The target was a BadM/Rrf2 family transcriptional regulator from Bacteroidota.

Target sequence: MFSKTCEYAIRATIYIASESSAGKRCGIRDIARKIESPEPFTAKILQRLVKADIIKSIKGNGGGFEIEKVQLKHIKLDQLVKAIDGNDLFDRCSLGLHDCSDKQPCPFHHKYKPLRENLKKTLKETSLLDLISEFNTGETFLKL

Starting antibody Fv, with heavy chain (HC) and light chain (LC) each numbered sequentially: VH: QVQLQESGPGLVKPSQTLSLTCSFSGFSLSTRDLDIGWIRQPSGKGLEWLAYIGSDDNKTYNPSLKSRLTISKDTSKNQVSLKITSVTAADTAVYFCARKKFEVLDYWGQGTLVTVSS VL: DIQMTQSTSSLSASVGDRVTITCRASQRIGVFPAWYQQKPGKAVKLLIYYEDYLQSGVPSRFSGSGSGTDYTLTISSLQQEDFATYFCQQEKNGRSTFGQGTKLEIK

Modelled complex:
Amino acid sequence: MFSKTCEYAIRATIYIASESSAGKRCGIRDIARKIESPEPFTAKILQRLVKADIIKSIKGNGGGFEIEKVQLKHIKLDQLVKAIDGNDLFDRCSLGLHDCSDKQPCPFHHKYKPLRENLKKTLKETSLLDLISEFNTGETFLKL
Amino acid sequence: QVQLQESGPGLVKPSQTLSLTCSFSGFSLSTRDLDIGWIRQPSGKGLEWLAYIGSDDNKTYNPSLKSRLTISKDTSKNQVSLKITSVTAADTAVYFCARKKFEVLDYWGQGTLVTVSS
Amino acid sequence: DIQMTQSTSSLSASVGDRVTITCRASQRIGVFPAWYQQKPGKAVKLLIYYEDYLQSGVPSRFSGSGSGTDYTLTISSLQQEDFATYFCQQEKNGRSTFGQGTKLEIK
């Protein structure tokens, strides 16, 4: 479903969003530790998220990564997925055929299309604020 | 110390099945961040990725070869196997196994030559 | 599928030269291309990962960079042991592709 890179990007963003909701910035070392990822891999993920305007990087003493609180309700999960994986999750046939169509469907098309559309809808409707409400209460977790 | 070693038949006749084994040591295929992959190189040509297998038995195949490839693992023996069916002369190559960790092929075996000849 | 193109198949240079090897992706690749060195009779060696991180044990004369879909491997002062074939590699959606290779030869 998600690439391994995208899974780590989502975990990093949830952690940053949770800390930002409490008025805190995150350093790369703490992010890497929280998501159980090497700092170089974490750094590349964070660079992509900054370029996509999902998170901010603040330079200097007391700096780090953050998300503006007003953006927590506006940034949706599909924006994260697109920033890392592009549109492949939304456009690819489950059997690996060229773009599925109703006119020339693969054998699985009619069963897979509703699932894909529900996935798209869920990602577009889920804000960072939605995700962190359960994480902040301990109802969801980022570690394996 | 991380090591990978390929073993294979050396010579295979056309239309037969090529079976390869990657034996590895110095790590176990135990976390989601690790995969074992197979890459081949025909003489004088570039590298072609064939398949990956992860600790969760998630398998990924090169689409151009997918119908002919089967990757499997034996975790208790620290081995990964690749089968290629219906081989032709185009499958003559050096075959490598490699470890992928966090998207990086950080350790490779030395490779094993397989020749398909009638 | 993403194509990785190394337009230069062979490059001649002298010891001490600054050498740049290029690789272009046909579309935006996954997060982090890698570079590999291959010498006859030896295992393939990872040099650079995630575009610009140097693998442990690799000399600091090697570096990587990128802009858009264009990526480069640079050797700042070529040494005798650097004559080899160099490959770029990407992965997207669990599928890897390699450039065709650039053979670096002594001038």
């Amino acid at each position: 479903m998600f690439s391994k890179t995208c899974e780590y990007a989502i975990r990093a963003t949830i952690y940053i969003a949770s800390e930002s909701s409490a008025g805190k910035r995150c350093g790369i070392r703490d992010i890497a530790r929280k998501i159980e990822s090497p700092e170089p891999f974490t750094a590349k993920i964070l660079q992509r998220l900054v370029k996509a305007d999902i998170i901010k990087s603040i330079k200097g003493n007391g700096g780090g990564f953050e998300i503006e609180k007003v953006q927590l309700k506006h940034i949706k999960l599909d924006q994260l997925v697109k920033a890392i994986d592009g549109n492949d999750l939304f456009d690819r046939c489950s059997l690996g055929l060229h773009d599925c169509s109703d006119k020339q469907p693969c054998p699985f098309h009619h069963k897979y299309k509703p699932l894909r559309e529900n996935l798209k809808k869920t990602l577009k409707e889920t804000s960072l604020l939605d995700l962190i409400s359960e994480f902040n209460t301990g109802e969801t977790f980022l570690k394996l | 110390q991380v090591q990978l070693q390929e073993s294979g038949p050396g010579l295979v006749k056309p239309s037969q099945t090529l079976s390869l084994t990657c034996s590895f040591s110095g790590f176990s295929l135990s976390t989601r961040d690790l995969d074992i992959g197979w890459i081949r190189q025909p003489s004088g040509k570039g590298l072609e990725w064939l398949a990956y297998i992860g600790s969760d038995d998630n398998k990924t195949y090169n689409p151009s070869l997918k119908s002919r490839l089967t990757i499997s693992k034996d975790t208790s023996k620290n081995q990964v196997s690749l089968k290629i069916t219906s081989v032709t002369a185009a499958d003559t190559a050096v075959y490598f196994c490699a470890r992928k960790k966090f998207e990086v092929l950080d350790y490779w075996g030395q490779g094993t030559l397989v020749t398909v000849s009638s | 599928d993403i194509q990785m193109t190394q337009s230069t198949s062979s490059l001649s240079a002298s010891v001490g030269d600054r050498v740049t090897i290029t690789c272009r992706a046909s579309q935006r690749i996954g997060v982090f291309p890698a570079w590999y060195q291959q010498k006859p009779g030896k295992a393939v060696k990872l040099l650079i990962y995630y575009e610009d991180y140097l693998q442990s044990g690799v000399p600091s004369r090697f570096s990587g960079s990128g802009s858009g879909t264009d990526y480069t491997l640079t050797i700042s002062s070529l040494q005798q042991e650097d004559f080899a074939t160099y490959f770029c590699q990407q992965e997207k959606n669990g599928r890897s592709t390699f450039g065709q290779g650039t053979k670096l030869e002594i001038k």

Every statement about binding rests on a predicted interface, so structures and outcomes alike were computed rather than measured.

The first mutant, HC R32H, was about as likely to bind as the start, by the model. Arginine had formed a salt bridge with target Glu7 and a backbone hydrogen bond with target Lys4, whereas histidine only grazed the target's Lys4 and Tyr8. Meanwhile, Lys4 changed salt-bridge partners from HC Asp35 to HC Asp33. The arginine's bonds seemed dispensable here, but the swap was not kept.

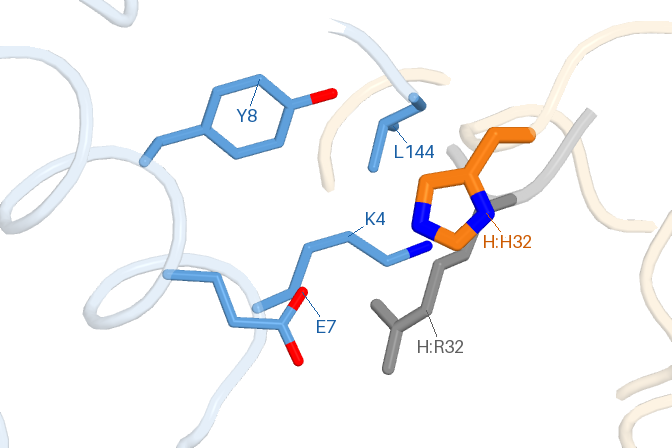
HC R32H with target Lys4, Glu7, Tyr8 and Leu144; the old side chain is gray, the new one orange and the target residues blue. Dashes in these pictures mark polar contacts in a single prediction; the discussion ignores those that don't recur across predictions.

HC F102N + LC F32G made binding far less likely in the model. HC Phe102, in CDR-H3, had nestled against target Tyr8, Ser37, Pro38 and Phe41, while LC Phe32, in CDR-L1, had leaned on target Lys44. With both rings gone, the antibody could not be placed reliably on the target. This pair alone could not show which loss mattered more.

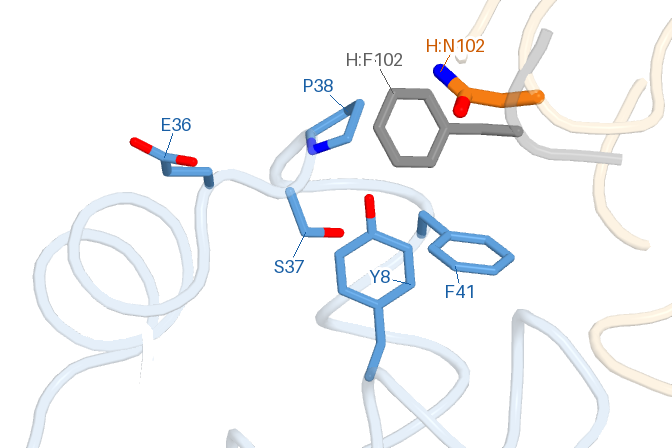
HC F102N with target Tyr8, Glu36, Ser37, Pro38 and Phe41.

With HC K101Y, the model judged the antibody far more likely to bind. The CDR-H3 lysine had made no lasting contact, but tyrosine rested against target Pro38, and LC Tyr49 came to lie on target Pro40. Aromatic rings stack well on proline, which probably helped. The gain came although HC Arg32 and HC Asp35 lost their bonds to target Lys4, and HC Glu103 its contact with target Phe41. This mutant became the best design so far.

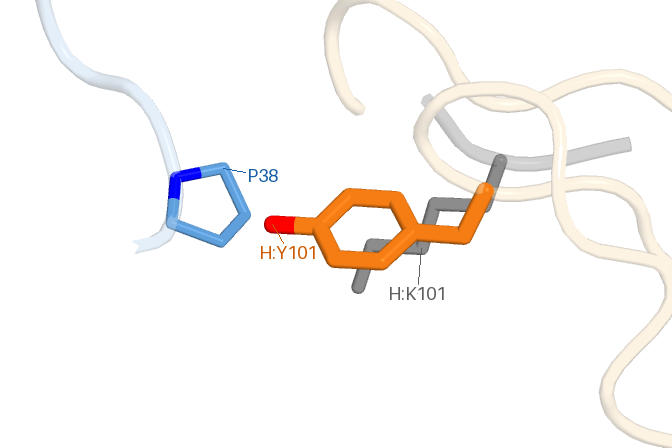
HC K101Y with target Pro38.

LC Y53V was predicted to be less likely to bind than that design. The CDR-L2 tyrosine had covered target Pro40 and Lys44, and the shorter valine scarcely reached Lys44. Other contacts shifted too: despite some gains, LC Tyr49 left Pro40, LC Val31 left target Thr5, and LC Glu51 lost a salt bridge to Lys44. The cost may have come from this wider disturbance as much as from the missing ring.

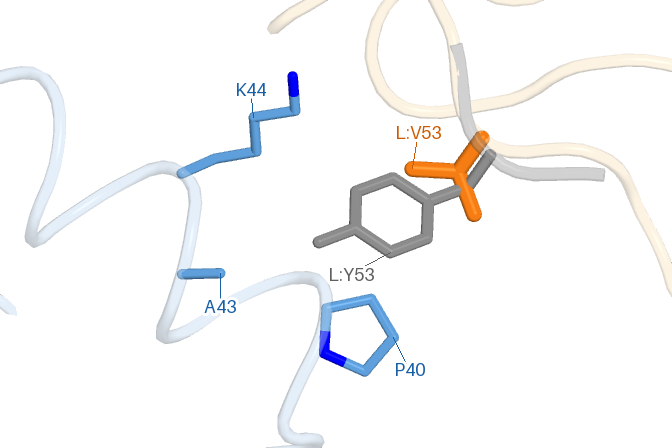
LC Y53V with target Pro40, Ala43 and Lys44.

The swap LC S96T left the modelled chance of binding essentially unchanged. Neither serine nor threonine at this CDR-L3 position held on to the target, so the extra methyl group had little to act on. HC Arg32 gained a salt bridge to target Glu36, and LC Val31 slipped off target Thr5. Serine stayed.

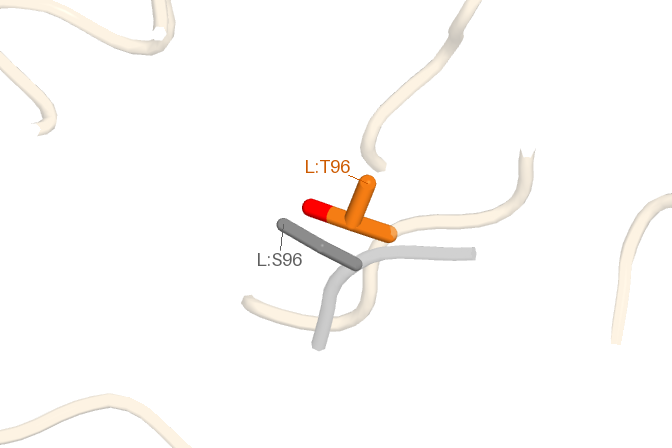
LC S96T, with no target residue near enough to be drawn.

On its own, HC F102N was far less likely to bind than the best design so far, by the model. Once again, no dependable arrangement of the complex emerged. A small, polar amide presumably could not replace a phenyl ring against target Tyr8, Pro38 and Phe41, a largely nonpolar patch. This swap may therefore have been enough to explain the earlier double mutant.

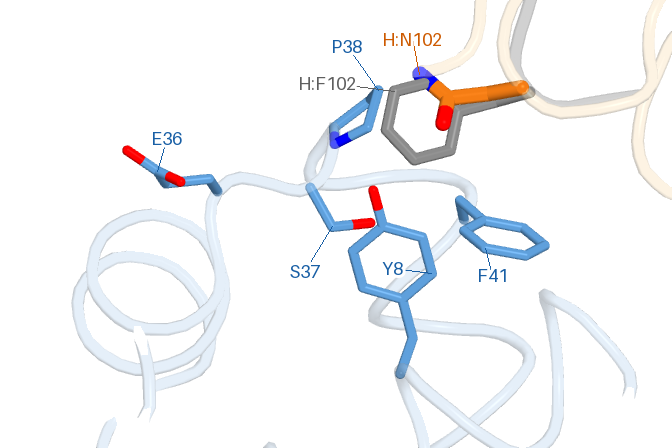
HC F102N with target Tyr8, Glu36, Ser37, Pro38 and Phe41.

For LC Y50V, the predicted likelihood of binding fell steeply. This CDR-L2 tyrosine had lain across target Pro40, Phe41 and Lys44 and made a backbone hydrogen bond with Lys44. With valine, the model found no trustworthy placement, suggesting that a short, branched side chain could not span this surface.

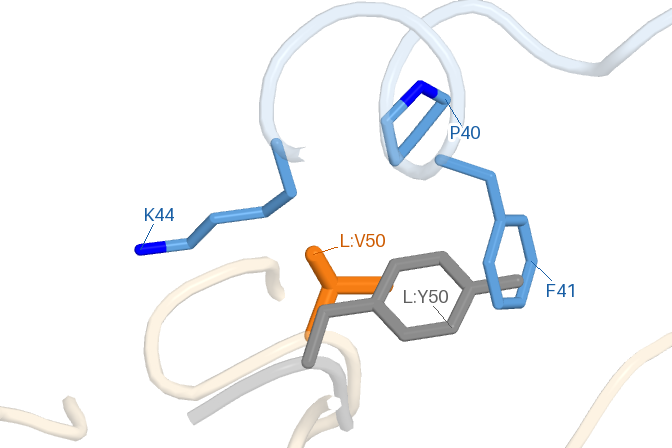
LC Y50V with target Pro40, Phe41 and Lys44.

The model rated HC D33G + LC F32L far less likely to bind. HC Asp33, in CDR-H1, had pressed against target Tyr8 and hydrogen-bonded to it, and glycine did neither. Leucine preserved the contact of LC Phe32 with target Lys44, but that lysine lost its hydrogen bond with LC Tyr50 and its salt bridge with LC Glu51. The lost polar bonds were a plausible cause, though neither swap could be singled out.

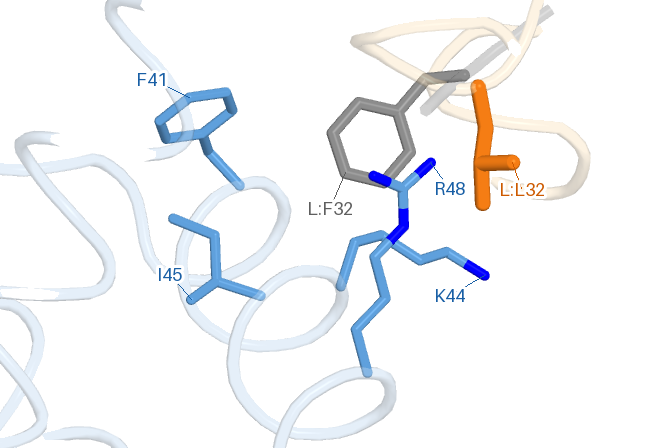
LC F32L with target Phe41, Lys44, Ile45 and Arg48.

HC R32F lowered the computed chance of binding. In the best design so far, arginine sat near the like charges of target Lys4 and Arg11, but it also paired with target Glu7, hydrogen-bonded to target Tyr8 and touched target Leu144. Phenylalanine retained only nonpolar contact with Tyr8 and Leu144. Since histidine had been tolerated earlier without the salt bridge, this charged neighbourhood may simply have preferred a polar side chain.

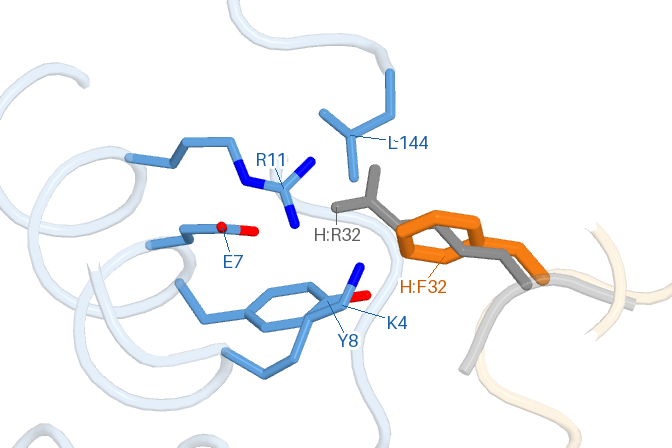
HC R32F with target Lys4, Glu7, Tyr8, Arg11 and Leu144.

LC Y50L + LC N93S came out of the model far less likely to bind. Leucine still touched target Pro40, Phe41 and Lys44, but the backbone hydrogen bond with Lys44 disappeared, as did the salt bridge from LC Glu51. In CDR-L3, serine gave up only the asparagine's faint contacts with target Asp88 and Arg92. The earlier valine result cast suspicion on LC position 50, although this pair did not isolate it.

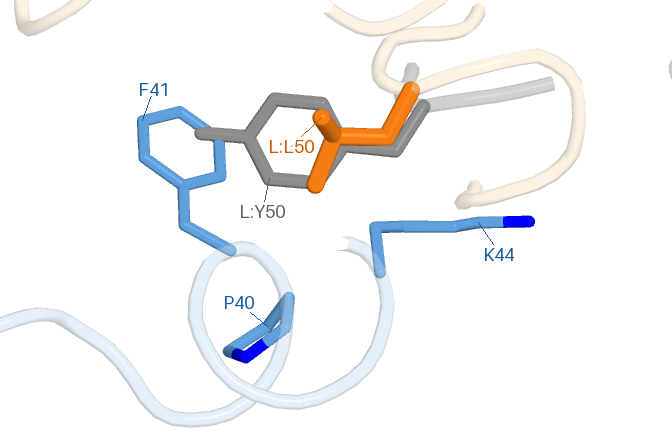
LC Y50L with target Pro40, Phe41 and Lys44.

LC V31F made the antibody more likely to bind, by the model. The CDR-L1 valine had reached only target Thr5, whereas phenylalanine extended to target Phe41, Lys44 and Ile45 as well. Covering more nonpolar surface apparently outweighed the losses: hydrogen bonds from HC Glu103 to Thr5 and from LC Gly30 to target Arg48, and the contact of LC Phe32 with Lys44. HC Arg32 also paired with target Glu36. The swap joined HC K101Y in the best design so far.

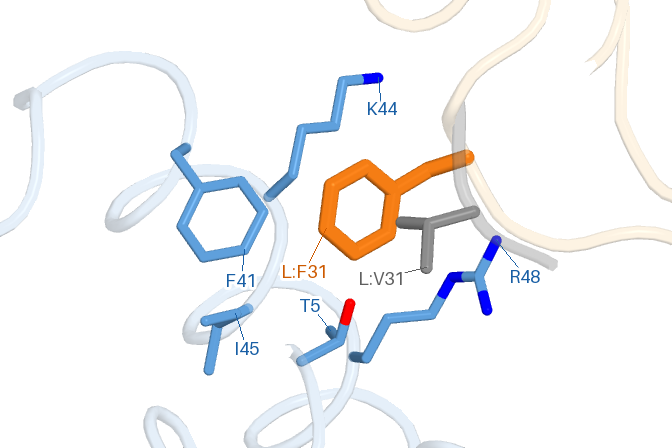
LC V31F with target Thr5, Phe41, Lys44, Ile45 and Arg48.

Adding LC F32L + LC P33F raised the predicted likelihood of binding, and both swaps were carried forward. The contacts did not explain why. LC Phe32 had by now been resting on target Phe41, leucine only brushed that residue and target Thr5, and neither residue at LC position 33 engaged the target. LC Arg28 even came near the like charge of target Lys51. A change in loop shape or internal packing was one possibility.

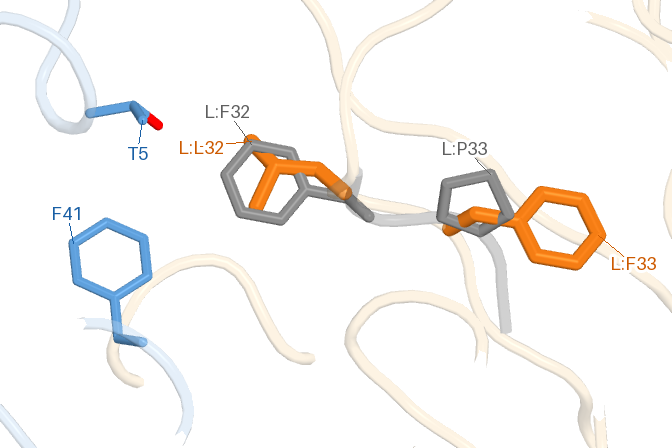
LC F32L + LC P33F with target Thr5 and Phe41.

After LC G30D, modelled binding was about as likely as before. Aspartate formed a salt bridge with target Arg48, which glycine had hardly touched. The cost of drawing two charges out of water can cancel their attraction, and that may have happened here. Glycine was retained.

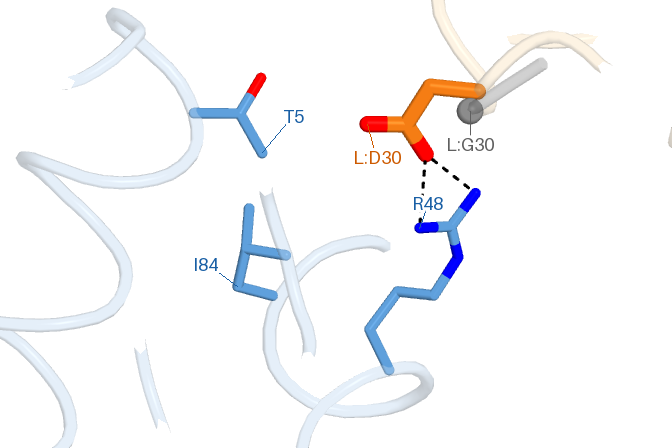
LC G30D with target Thr5, Arg48 and Ile84.

The mutant HC F102H + LC L32Y was less likely to bind, according to the model. Histidine kept the phenylalanine's partners, tyrosine hydrogen-bonded to target Thr5 and leaned on target Phe41, and HC Tyr101 regained contact with target Pro38. Added contacts thus did not guarantee a better prediction. Histidine may have been too polar for its patch, or tyrosine too bulky, but the two could not be separated.

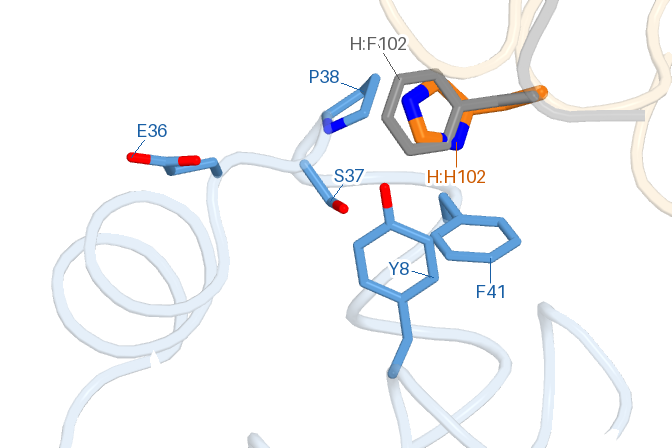
HC F102H with target Tyr8, Glu36, Ser37, Pro38 and Phe41.

LC Y53N made no appreciable difference to the predicted chance of binding and was not kept. Asparagine only skimmed target Pro40 and Lys44, where tyrosine had lain closely, so the ring appeared unnecessary in this design. The earlier cost of valine may have reflected its branched, nonpolar side chain or the different design it was placed in.

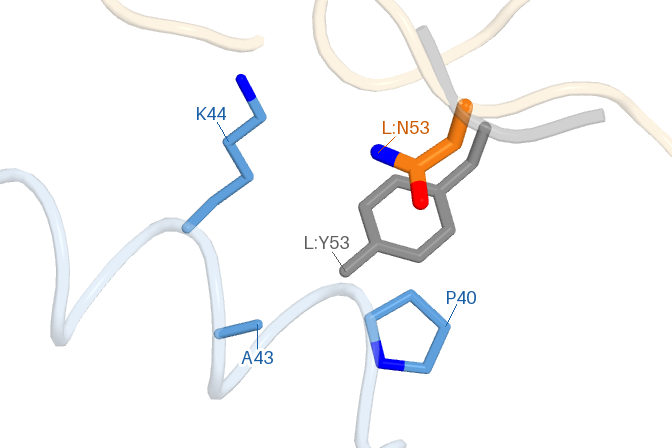
LC Y53N with target Pro40, Ala43 and Lys44.

The best design overall carried HC K101Y + LC V31F + LC F32L + LC P33F. It had a confidently predicted interface and was far more likely to bind than the start, by the model.

Its sequence: VH: QVQLQESGPGLVKPSQTLSLTCSFSGFSLSTRDLDIGWIRQPSGKGLEWLAYIGSDDNKTYNPSLKSRLTISKDTSKNQVSLKITSVTAADTAVYFCARKYFEVLDYWGQGTLVTVSS VL: DIQMTQSTSSLSASVGDRVTITCRASQRIGFLFAWYQQKPGKAVKLLIYYEDYLQSGVPSRFSGSGSGTDYTLTISSLQQEDFATYFCQQEKNGRSTFGQGTKLEIK

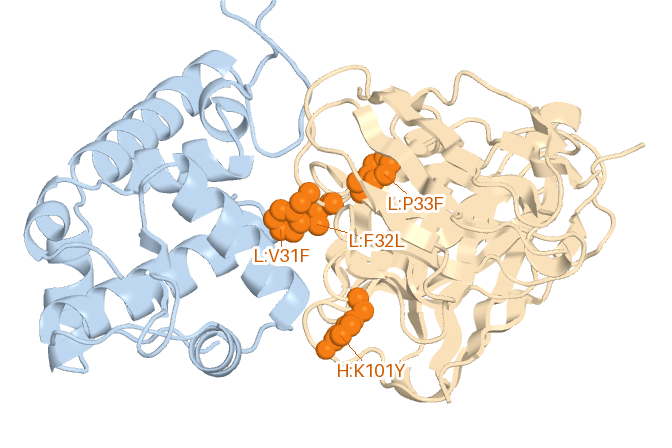
The whole final complex, with the target pale blue, the binder pale orange and the side chains that differ from the start as orange spheres.

Against this target, the predictions favored aromatic side chains around target Phe41: HC Phe102 toward the target's Tyr8 and Pro38, LC Tyr50 toward its Pro40 and Lys44, and LC Phe31 toward its Thr5 and Ile45. They also favored HC Tyr101 and the pair LC Leu32 and Phe33, although none made firm contact in the final complex. Charged partners surrounded this core, with HC Asp33 and Glu103 meeting target Lys4, LC Glu51 and Asp52 meeting target Lys44, HC Arg32 meeting target Glu36, and LC Lys92 meeting target Asp88. The changes most clearly disfavored were a small polar residue at HC 102 and a short aliphatic one at LC 50, followed by phenylalanine at HC 32 and valine at LC 53. An extra salt bridge to target Arg48 brought no predicted benefit.